Interviewer: The target is the WH1 domain of human Homer protein homolog 1, and the binder is an antibody Fv.

Target: MGEQPIFSTRAHVFQIDPNTKKNWVPTSKHAVTVSYFYDSTRNVYRIISLDGSKAIINSTITPNMTFTKTSQKFGQWADSRANTVYGLGFSSEHHLSKFAEKFQEFKEAA

Starting design: VH: QITLKESGPTLVKPTQTLTLTCTVSGFSLTDYNVHWIRQPPGKALEWLGVIVSDDLKIYNAAFMSRLTITKDNSKNQVVLTMNNMDPVDTATYYCARTSRYSDRFAYWGQGTLVTVSS VL: DIQMTQSPSSLSASVGDRVTITCKASQDIEKYLAWYQQKPGKAPKLLIYDSNTLHTGVPDRFSGSGYGTDFTFTISSLQPEDIATYFCQQELSPIGTFGQGTKLEIK

In silico complex, binder last:
Amino acid sequence: MGEQPIFSTRAHVFQIDPNTKKNWVPTSKHAVTVSYFYDSTRNVYRIISLDGSKAIINSTITPNMTFTKTSQKFGQWADSRANTVYGLGFSSEHHLSKFAEKFQEFKEAA
Amino acid sequence: QITLKESGPTLVKPTQTLTLTCTVSGFSLTDYNVHWIRQPPGKALEWLGVIVSDDLKIYNAAFMSRLTITKDNSKNQVVLTMNNMDPVDTATYYCARTSRYSDRFAYWGQGTLVTVSS
Amino acid sequence: DIQMTQSPSSLSASVGDRVTITCKASQDIEKYLAWYQQKPGKAPKLLIYDSNTLHTGVPDRFSGSGYGTDFTFTISSLQPEDIATYFCQQELSPIGTFGQGTKLEIK
């Protein structure tokens, strides 16, 4: 299965604490690449991020998802299939906004 | 000690399939990704592809119709297969490892020159 | 795809000279750019990553700068052993993308 990255950015990756559901837990120690991929076999868009060979994000974008900007440099979305909320911390407001634009674009294409 | 070494044939005839093996040591293929990169004589580096997992393989679009990359974590091997070789595919083939958090290549094999000719 | 455009394609300089090579990315890659040195018959050697961080064991006469799309690689005082081809590479996308290289020669 050959997937193509169609947009990439760098962010710090977080997930909501499954115990408290209120605190963010970092899933990366450093900023890592977060990419939108198109899966042509299933005709879906995914958000994928890796820590080495391990996927720390593998989220299929669905029409009911929403990317929410919660500060100038932080945004989040819930993934019911993964049973988590992903959070991304960006280096600038510009990079957060670009990621949010792409999220809406690919959500509408789904 | 982190090492990567390419092995396989150095001479291939046009239309034949090239198979190269990258054998790694000093790290686990479950932790780090190994890429294939080639360099035609006197020319720029051409990235070929990477296997992250059986479910995630990324290939250079120019080669994806004839390129397959596989890995065997227990044997510390990453295998490149390229079908339908042509004289323009003559190049030095490298395997290289990225860092854990960035796509930079700190560790390279020595490379193996593959010549494609009649 | 991110494209990397490197200049000049070749350069001649004298020992002791300051040498500058530039690399331009087709889109914003923040600081995520690496520089490599490649001597004839050898694999590339990583010199600089994250635009300006020296890799372990690299002499400090090598430096880098830049952010966004425009990047510069500098050798402050050229040494005879610095004869090589130099490449930039973007670190942002998992698709490996290299500049076409700059061949550096000593006058």
């Amino acid at each position: 299965m050959g997937e193509q990255p169609i947009f990439s950015t760098r962010a710090h990756v977080f997930q909501i604490d499954p115990n408290t559901k209120k605190n963010w837990v970092p899933t990366s120690k450093h900023a890592v690449t977060v990419s939108y991929f198109y899966d042509s076999t299933r005709n879906v868009y995914r958000i994928i991020s890796l820590d080495g060979s391990k996927a720390i994000i593998n989220s299929t974008i669905t029409p009911n998802m929403t990317f929410t900007k919660t500060s100038q440099k932080f945004g989040q979305w819930a993934d019911s299939r993964a049973n988590t909320v992903y959070g991304l911390g960006f280096s600038s407001e510009h990079h957060l906004s670009k990621f949010a634009e792409k999220f809406q674009e690919f959500k509408e294409a789904a | 000690q982190i090492t990567l070494k390419e092995s396989g044939p150095t001479l291939v005839k046009p239309t034949q399939t090239l198979t190269l093996t990258c054998t790694v040591s000093g790290f686990s293929l479950t932790d780090y990704n190994v890429h294939w990169i080639r360099q035609p004589p006197g020319k720029a580096l051409e990235w070929l592809g990477v296997i992250v997992s059986d479910d995630l393989k990324i290939y250079n679009a120019a080669f994806m119709s004839r390129l397959t990359i596989t890995k065997d974590n227990s044997k510390n091997q990453v295998v490149l297969t390229m079908n339908n070789m042509d004289p323009v595919d003559t190049a030095t083939y490298y395997c290289a490892r990225t860092s854990r958090y960035s796509d930079r290549f700190a560790y390279w094999g020595q490379g193996t020159l593959v010549t494609v000719s009649s | 795809d991110i494209q990397m455009t490197q200049s000049p394609s070749s350069l001649s300089a004298s020992v002791g000279d300051r040498v500058t090579i530039t690399c331009k990315a087709s889109q914003d890659i923040e600081k995520y750019l690496a520089w490599y040195q490649q001597k004839p018959g050898k694999a590339p050697k990583l010199l600089i990553y994250d635009s300006n961080t020296l890799h372990t064991g690299v002499p400090d006469r090598f430096s880098g700068s830049g952010y966004g799309t425009d990047f510069t690689f500098t050798i402050s005082s050229l040494q005879p052993e610095d004869i090589a081809t130099y490449f930039c590479q973007q670190e942002l996308s998992p698709i490996g993308t290299f500049g076409q290289g700059t061949k550096l020669e000593i006058k």

Where is the site?

Designer: It spans strands bearing target R10, T33, F37 and L50, the G52–S53 loop, the N-terminal stretch and helical H95. All structures and binding effects here are computed predictions, not laboratory measurements. Binder residues carry HC or LC for heavy or light chain, and unprefixed residues are the target's. Numbering is sequential along each chain. Each candidate is built on and compared with the reference, the best design so far.

Interviewer: Is predicted binding enhanced by HC V52S?

Designer: No, diminished. In CDR-H2, valine rests against target L50 and S53, which serine only grazes, and HC L56 loses contact with E3 and L50. This patch probably prefers a nonpolar partner.

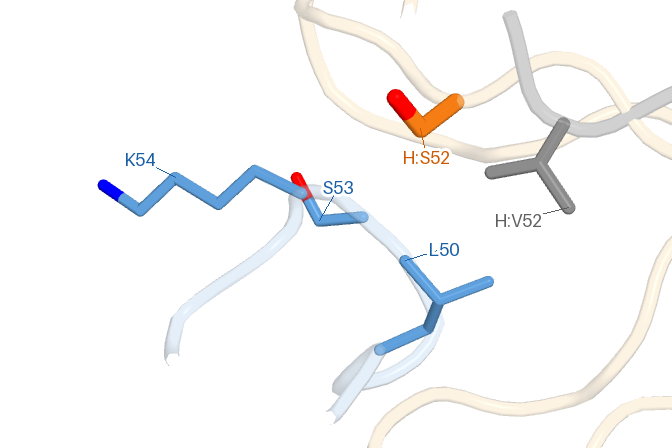
HC V52S near target L50, S53 and K54, with the old side chain gray, the new one orange and target residues blue. Dashes in these pictures mark polar contacts in a single prediction; a bond that most other predictions lack is treated as absent in the text.

Interviewer: Is LC I95L likely to harm binding?

Designer: No, it is predicted to be neutral, so the reference stands. Both side chains lie against target P5 from CDR-L3, and they share size and hydrophobicity.

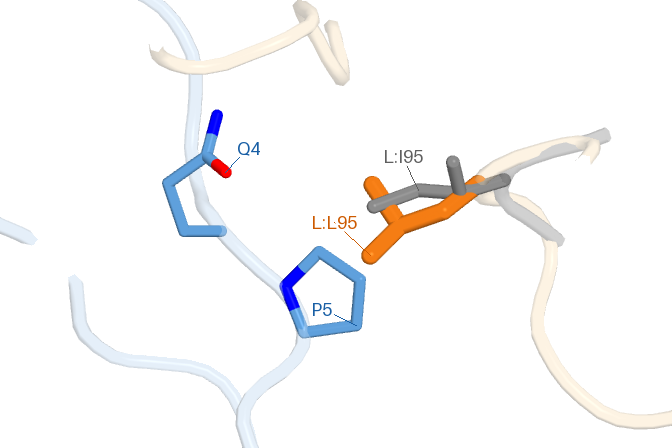
LC I95L near target Q4 and P5.

Interviewer: Quick check on HC D31Q: gain, loss, or wash?

Designer: A predicted wash. The CDR-H1 aspartate skims target G52 and S53, while glutamine makes backbone hydrogen bonds with S53. Meanwhile HC Y101 loses its V32 contact.

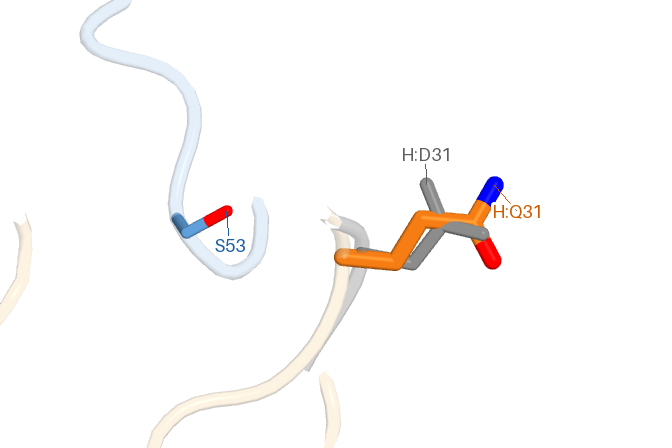
HC D31Q near target S53.

Interviewer: Would dropping HC A106D with LC E30M mean missing a better binder?

Designer: Yes, the pair is predicted to bind better and becomes the reference. In CDR-L1, methionine gives up glutamate's hydrogen bond to target S91 but lays its flexible, nonpolar chain along T9 and R10 as well as H95. HC 106, in CDR-H3, has no lasting target contact either way. This candidate cannot separate their effects.

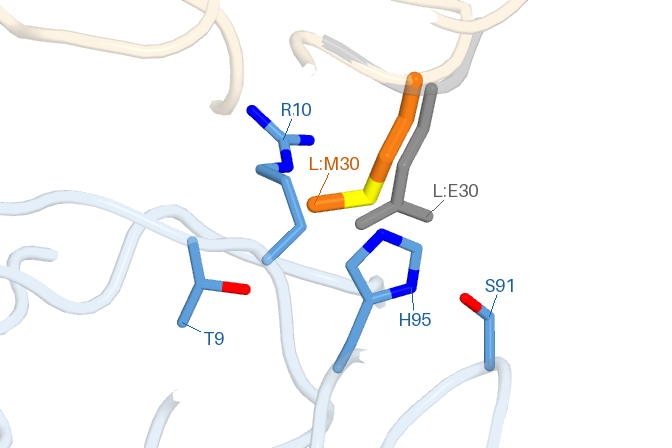
LC E30M near target T9, R10, S91 and H95.

Interviewer: Does HC Y101T with LC L33V, LC E91T and LC I95L enhance binding?

Designer: No, predicted binding is essentially unaltered. Threonine in CDR-H3 preserves the backbone hydrogen bond to target R10 and the contact with H30, so the ring may be dispensable. LC 33 stays off the target, LC 91 stays marginal, and LC 95 still meets P5.

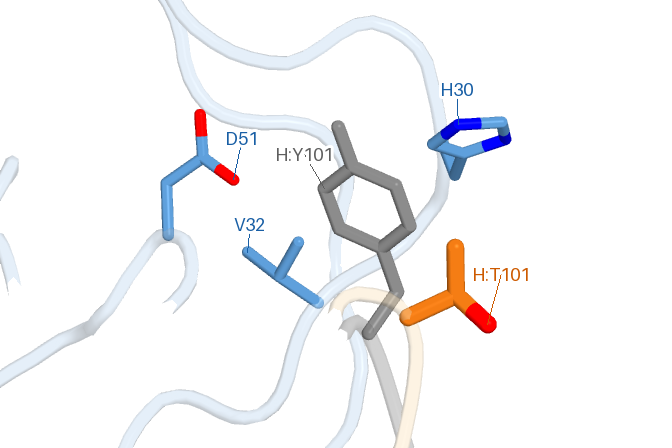
HC Y101T near target H30, V32 and D51.

Interviewer: Is the reversal LC M30E likely to be harmful?

Designer: No, it is modelled as neutral, and methionine stays. Glutamate recovers the bond to target S91 and gives up T9 and R10. That suggests HC A106D matters to the earlier gain, though its contacts don't explain how.

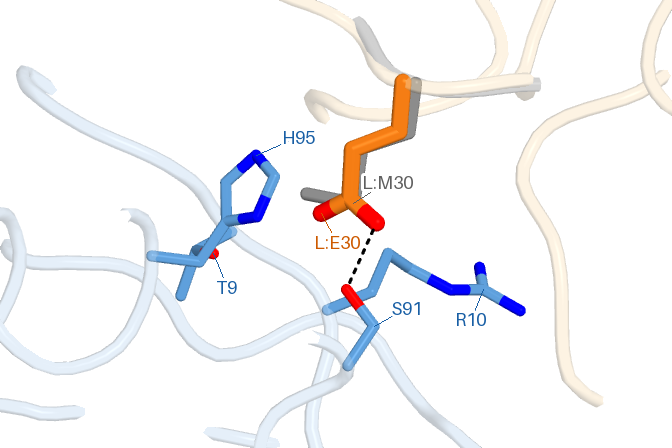
LC M30E near target T9, R10, S91 and H95.

Interviewer: HC D31E, HC N33L, HC D103N and LC I95L together: gain, loss, or wash?

Designer: A predicted gain, and all four enter the reference. In CDR-H1, HC E31 adds backbone hydrogen bonds with target S53, while HC L33 trades a bond to G52's backbone for packing against S53. In CDR-H3, HC N103 turns a faint T33 contact into a hydrogen bond, and HC R100 regains a backbone bond with G52. LC L95 keeps P5. A better fit around the target loop is plausible, but no single substitution can take the credit.

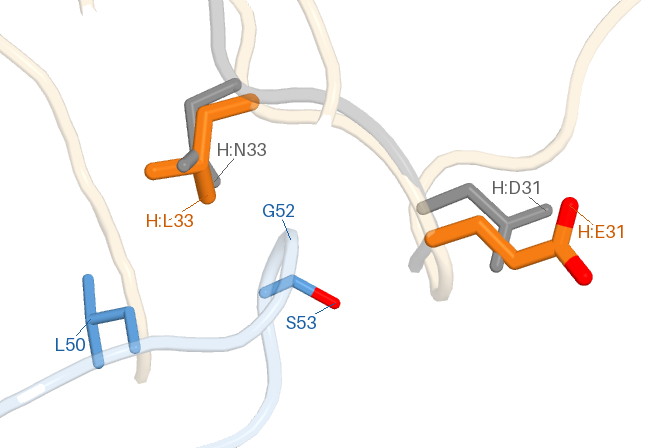
HC N33L and HC D31E near target L50, G52 and S53.

Interviewer: If I set aside LC S93Q, do I miss a better binder?

Designer: No, drop it; predicted binding declines. The CDR-L3 serine hardly reaches the target, whereas glutamine presses on P5 and S8 and hydrogen-bonds to S8. However, HC K57 and HC Y59 lose backbone bonds to E3 and Q4. The longer side chain may displace the target's N-terminal stretch.

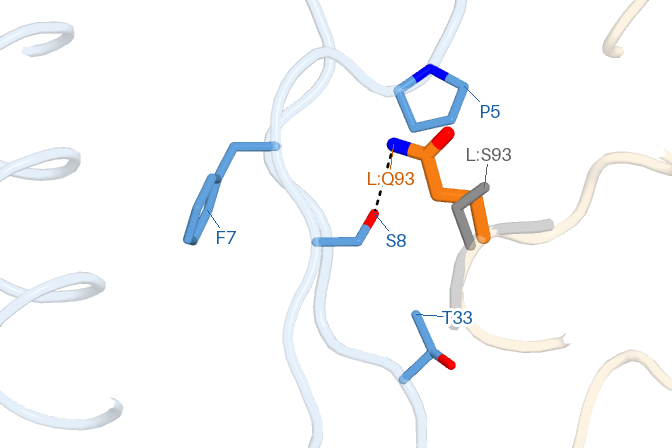
LC S93Q near target P5, F7, S8 and T33.

Interviewer: Is binding enhanced by HC E31D with HC S102Q?

Designer: No, it is computed to be essentially unaltered. Where the CDR-H3 serine only brushes target R10, glutamine bonds to R10 and A31's backbone. HC 31 loses its S53 bonds, although HC T30 gains one. These changes may offset each other.

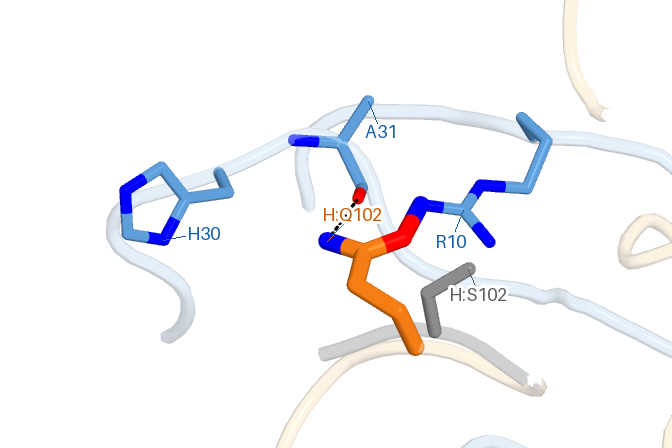
HC S102Q near target R10, H30 and A31.

Interviewer: Is combining HC E31D, HC D54E, LC M30E and LC E91Y likely to harm binding?

Designer: Yes, the predicted harm is large. HC 31 loses its bonds to target S53, and LC 30 leaves T9 and R10 while bonding to H95. HC 54, in CDR-H2, remains off the target, and LC 91, in CDR-L3, still only skirts R10 and T33. Both reversals are tolerated in earlier candidates, so suspicion falls on the other two substitutions or the combination. Tyrosine's bulk might disturb its neighbour LC L92, which loses contact with S8.

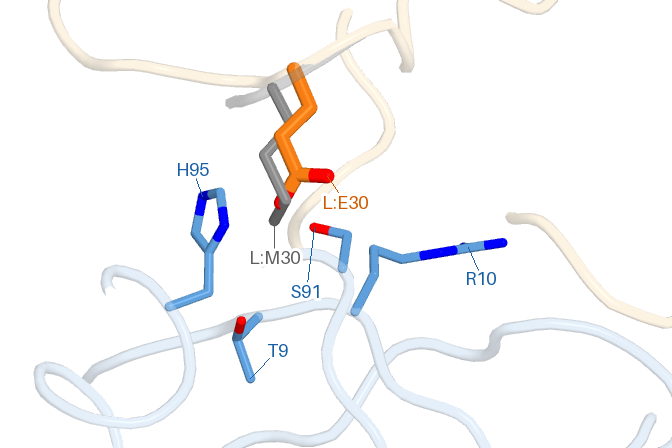
LC M30E near target T9, R10, S91 and H95.

Interviewer: What about LC L92Y: gain, loss, or wash?

Designer: A wash in the predictions. Tyrosine retains this CDR-L3 leucine's packing along target S8, T9 and R10 and its backbone bond to T33. It adds a hydrogen bond to T9, but LC M30 loses contact there.

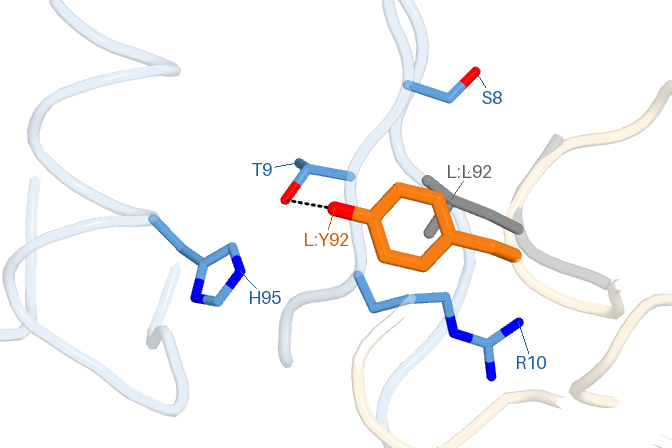
LC L92Y near target S8, T9, R10 and H95.

Interviewer: Would skipping HC S102Q on its own cost us a better binder?

Designer: No, binding is expected to decline. Glutamine again turns a faint contact with target R10 into a hydrogen bond, but now the A31 bond is absent. HC Y101 loses its backbone bond to R10, and HC E31 its bonds to S53. The effect apparently depends on the surrounding sequence.

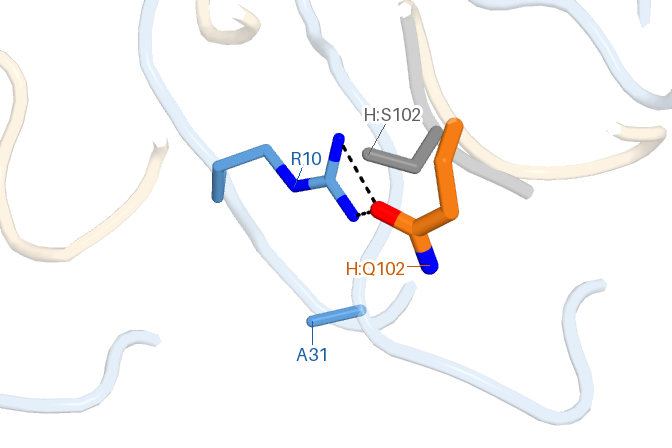
HC S102Q near target R10 and A31.

Interviewer: Do HC L33N, HC S102G, HC N103D and LC S51G together enhance binding?

Designer: No, predicted binding is greatly diminished. Direct contacts explain little: HC N33 keeps target S53 and bonds to G52, HC D103 keeps the T33 bond, HC 102 remains marginal, and LC 51 in CDR-L2 stays clear of the target. However, HC R100 and HC Y101 lose their backbone bonds to G52 and R10. Glycine may loosen CDR-H3, though nothing isolates it.

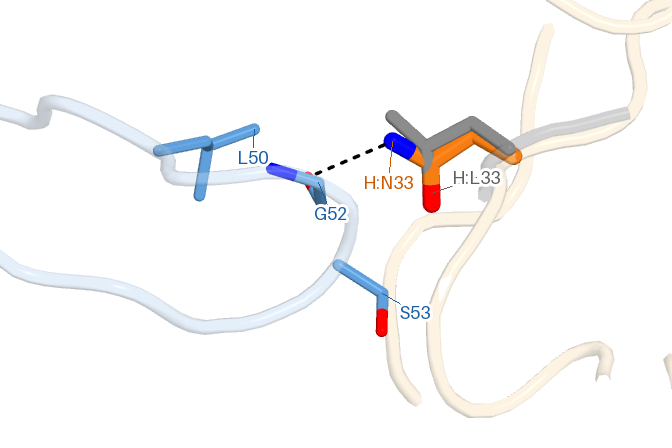
HC L33N near target L50, G52 and S53.

Interviewer: Is HC K57N with LC Y32D likely to be harmful?

Designer: No, the prediction is neutral. HC 57, in CDR-H2, bonds to target E3 through its backbone with either side chain. In CDR-L1, aspartate keeps tyrosine's contact with R10 and adds a salt bridge. The cost of stripping water from those charges, or HC N103's lost T33 bond, may cancel the benefit.

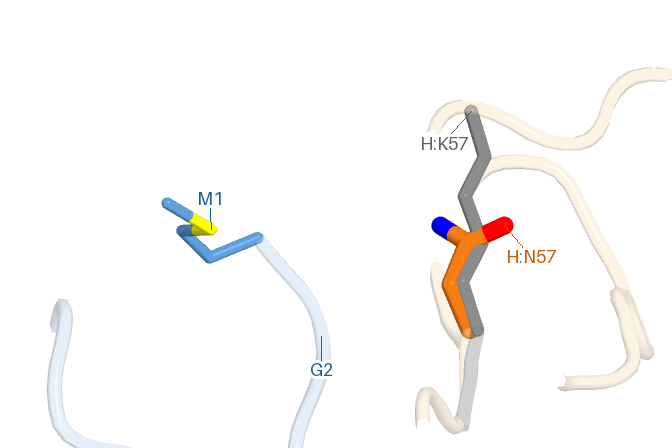
HC K57N near target M1 and G2.

Interviewer: Quick check on HC S102Y: gain, loss, or wash?

Designer: A computed wash. Tyrosine leans on target R10, which serine scarcely reaches. HC E31 loses its S53 bonds, as with glutamine alone, but HC Y101 keeps its backbone bond to R10. That bond may be what separates the two outcomes.

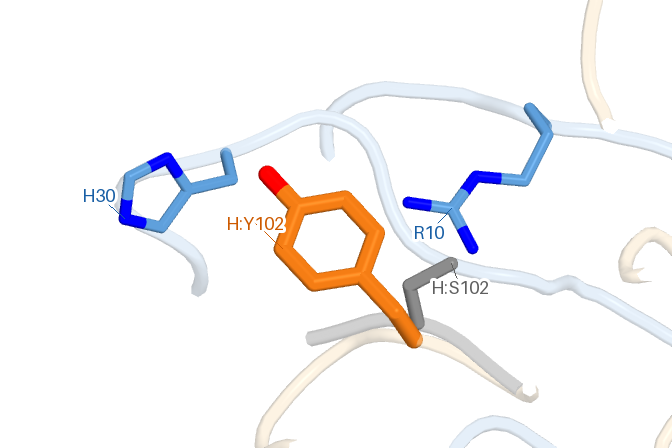
HC S102Y near target R10 and H30.

Interviewer: Would leaving out HC T98R mean missing a better binder?

Designer: Yes, keep it; it is predicted to bind better and becomes the reference. The CDR-H3 threonine has no consistent target contact, and arginine only grazes L50 and G52. Elsewhere, HC S102 and LC Y32 gain hydrogen bonds to R10 and LC P94 meets F37, while HC N103 loses its T33 bond. The benefit may be indirect, through loop shape or positive charge near target D51.

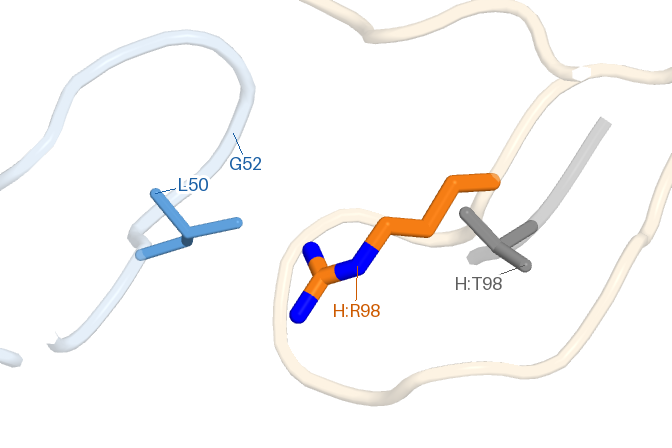
HC T98R near target L50 and G52.

Interviewer: Which design is best overall?

Designer: That one, carrying HC D31E, HC N33L, HC T98R, HC D103N, HC A106D, LC E30M and LC I95L. It is predicted to bind far better than the start, and its interface is modelled with confidence.

Final design: VH: QITLKESGPTLVKPTQTLTLTCTVSGFSLTEYLVHWIRQPPGKALEWLGVIVSDDLKIYNAAFMSRLTITKDNSKNQVVLTMNNMDPVDTATYYCARRSRYSNRFDYWGQGTLVTVSS VL: DIQMTQSPSSLSASVGDRVTITCKASQDIMKYLAWYQQKPGKAPKLLIYDSNTLHTGVPDRFSGSGYGTDFTFTISSLQPEDIATYFCQQELSPLGTFGQGTKLEIK

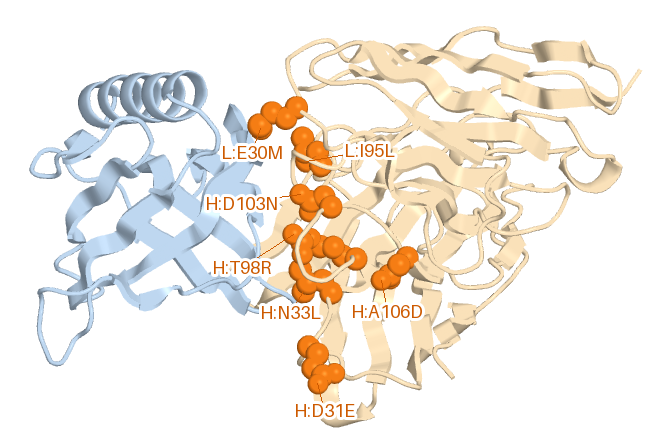
The final complex, with the target pale blue, the binder pale orange and side chains that differ from the start as orange spheres.

Interviewer: So what does this target want from a binder?

Designer: The predictions favor backbone hydrogen bonds supported by nonpolar packing. HC R100 supplies a positive charge for target D51 and a backbone bond to G52. HC 101 holds R10 through its backbone, as tyrosine or threonine. HC T30, HC E31 and HC L33 surround S53.

Hydrophobic HC V52, HC L56 and HC I58 cover target L50, I48 and F37. Leucine or tyrosine suits LC 92 along S8 to R10, while LC P94 and either leucine or isoleucine at LC 95 meet P5. Arginine at HC 98 and probably aspartate at HC 106 help despite little direct contact.

The predictions disfavor serine at HC 52, glutamine at LC 93, and glutamine at HC 102 alongside HC E31. Glycine at HC 102 and tyrosine at LC 91 are suspect, though only from combined substitutions. Above all, they argue against adding a side-chain contact at the expense of the backbone bond to target R10.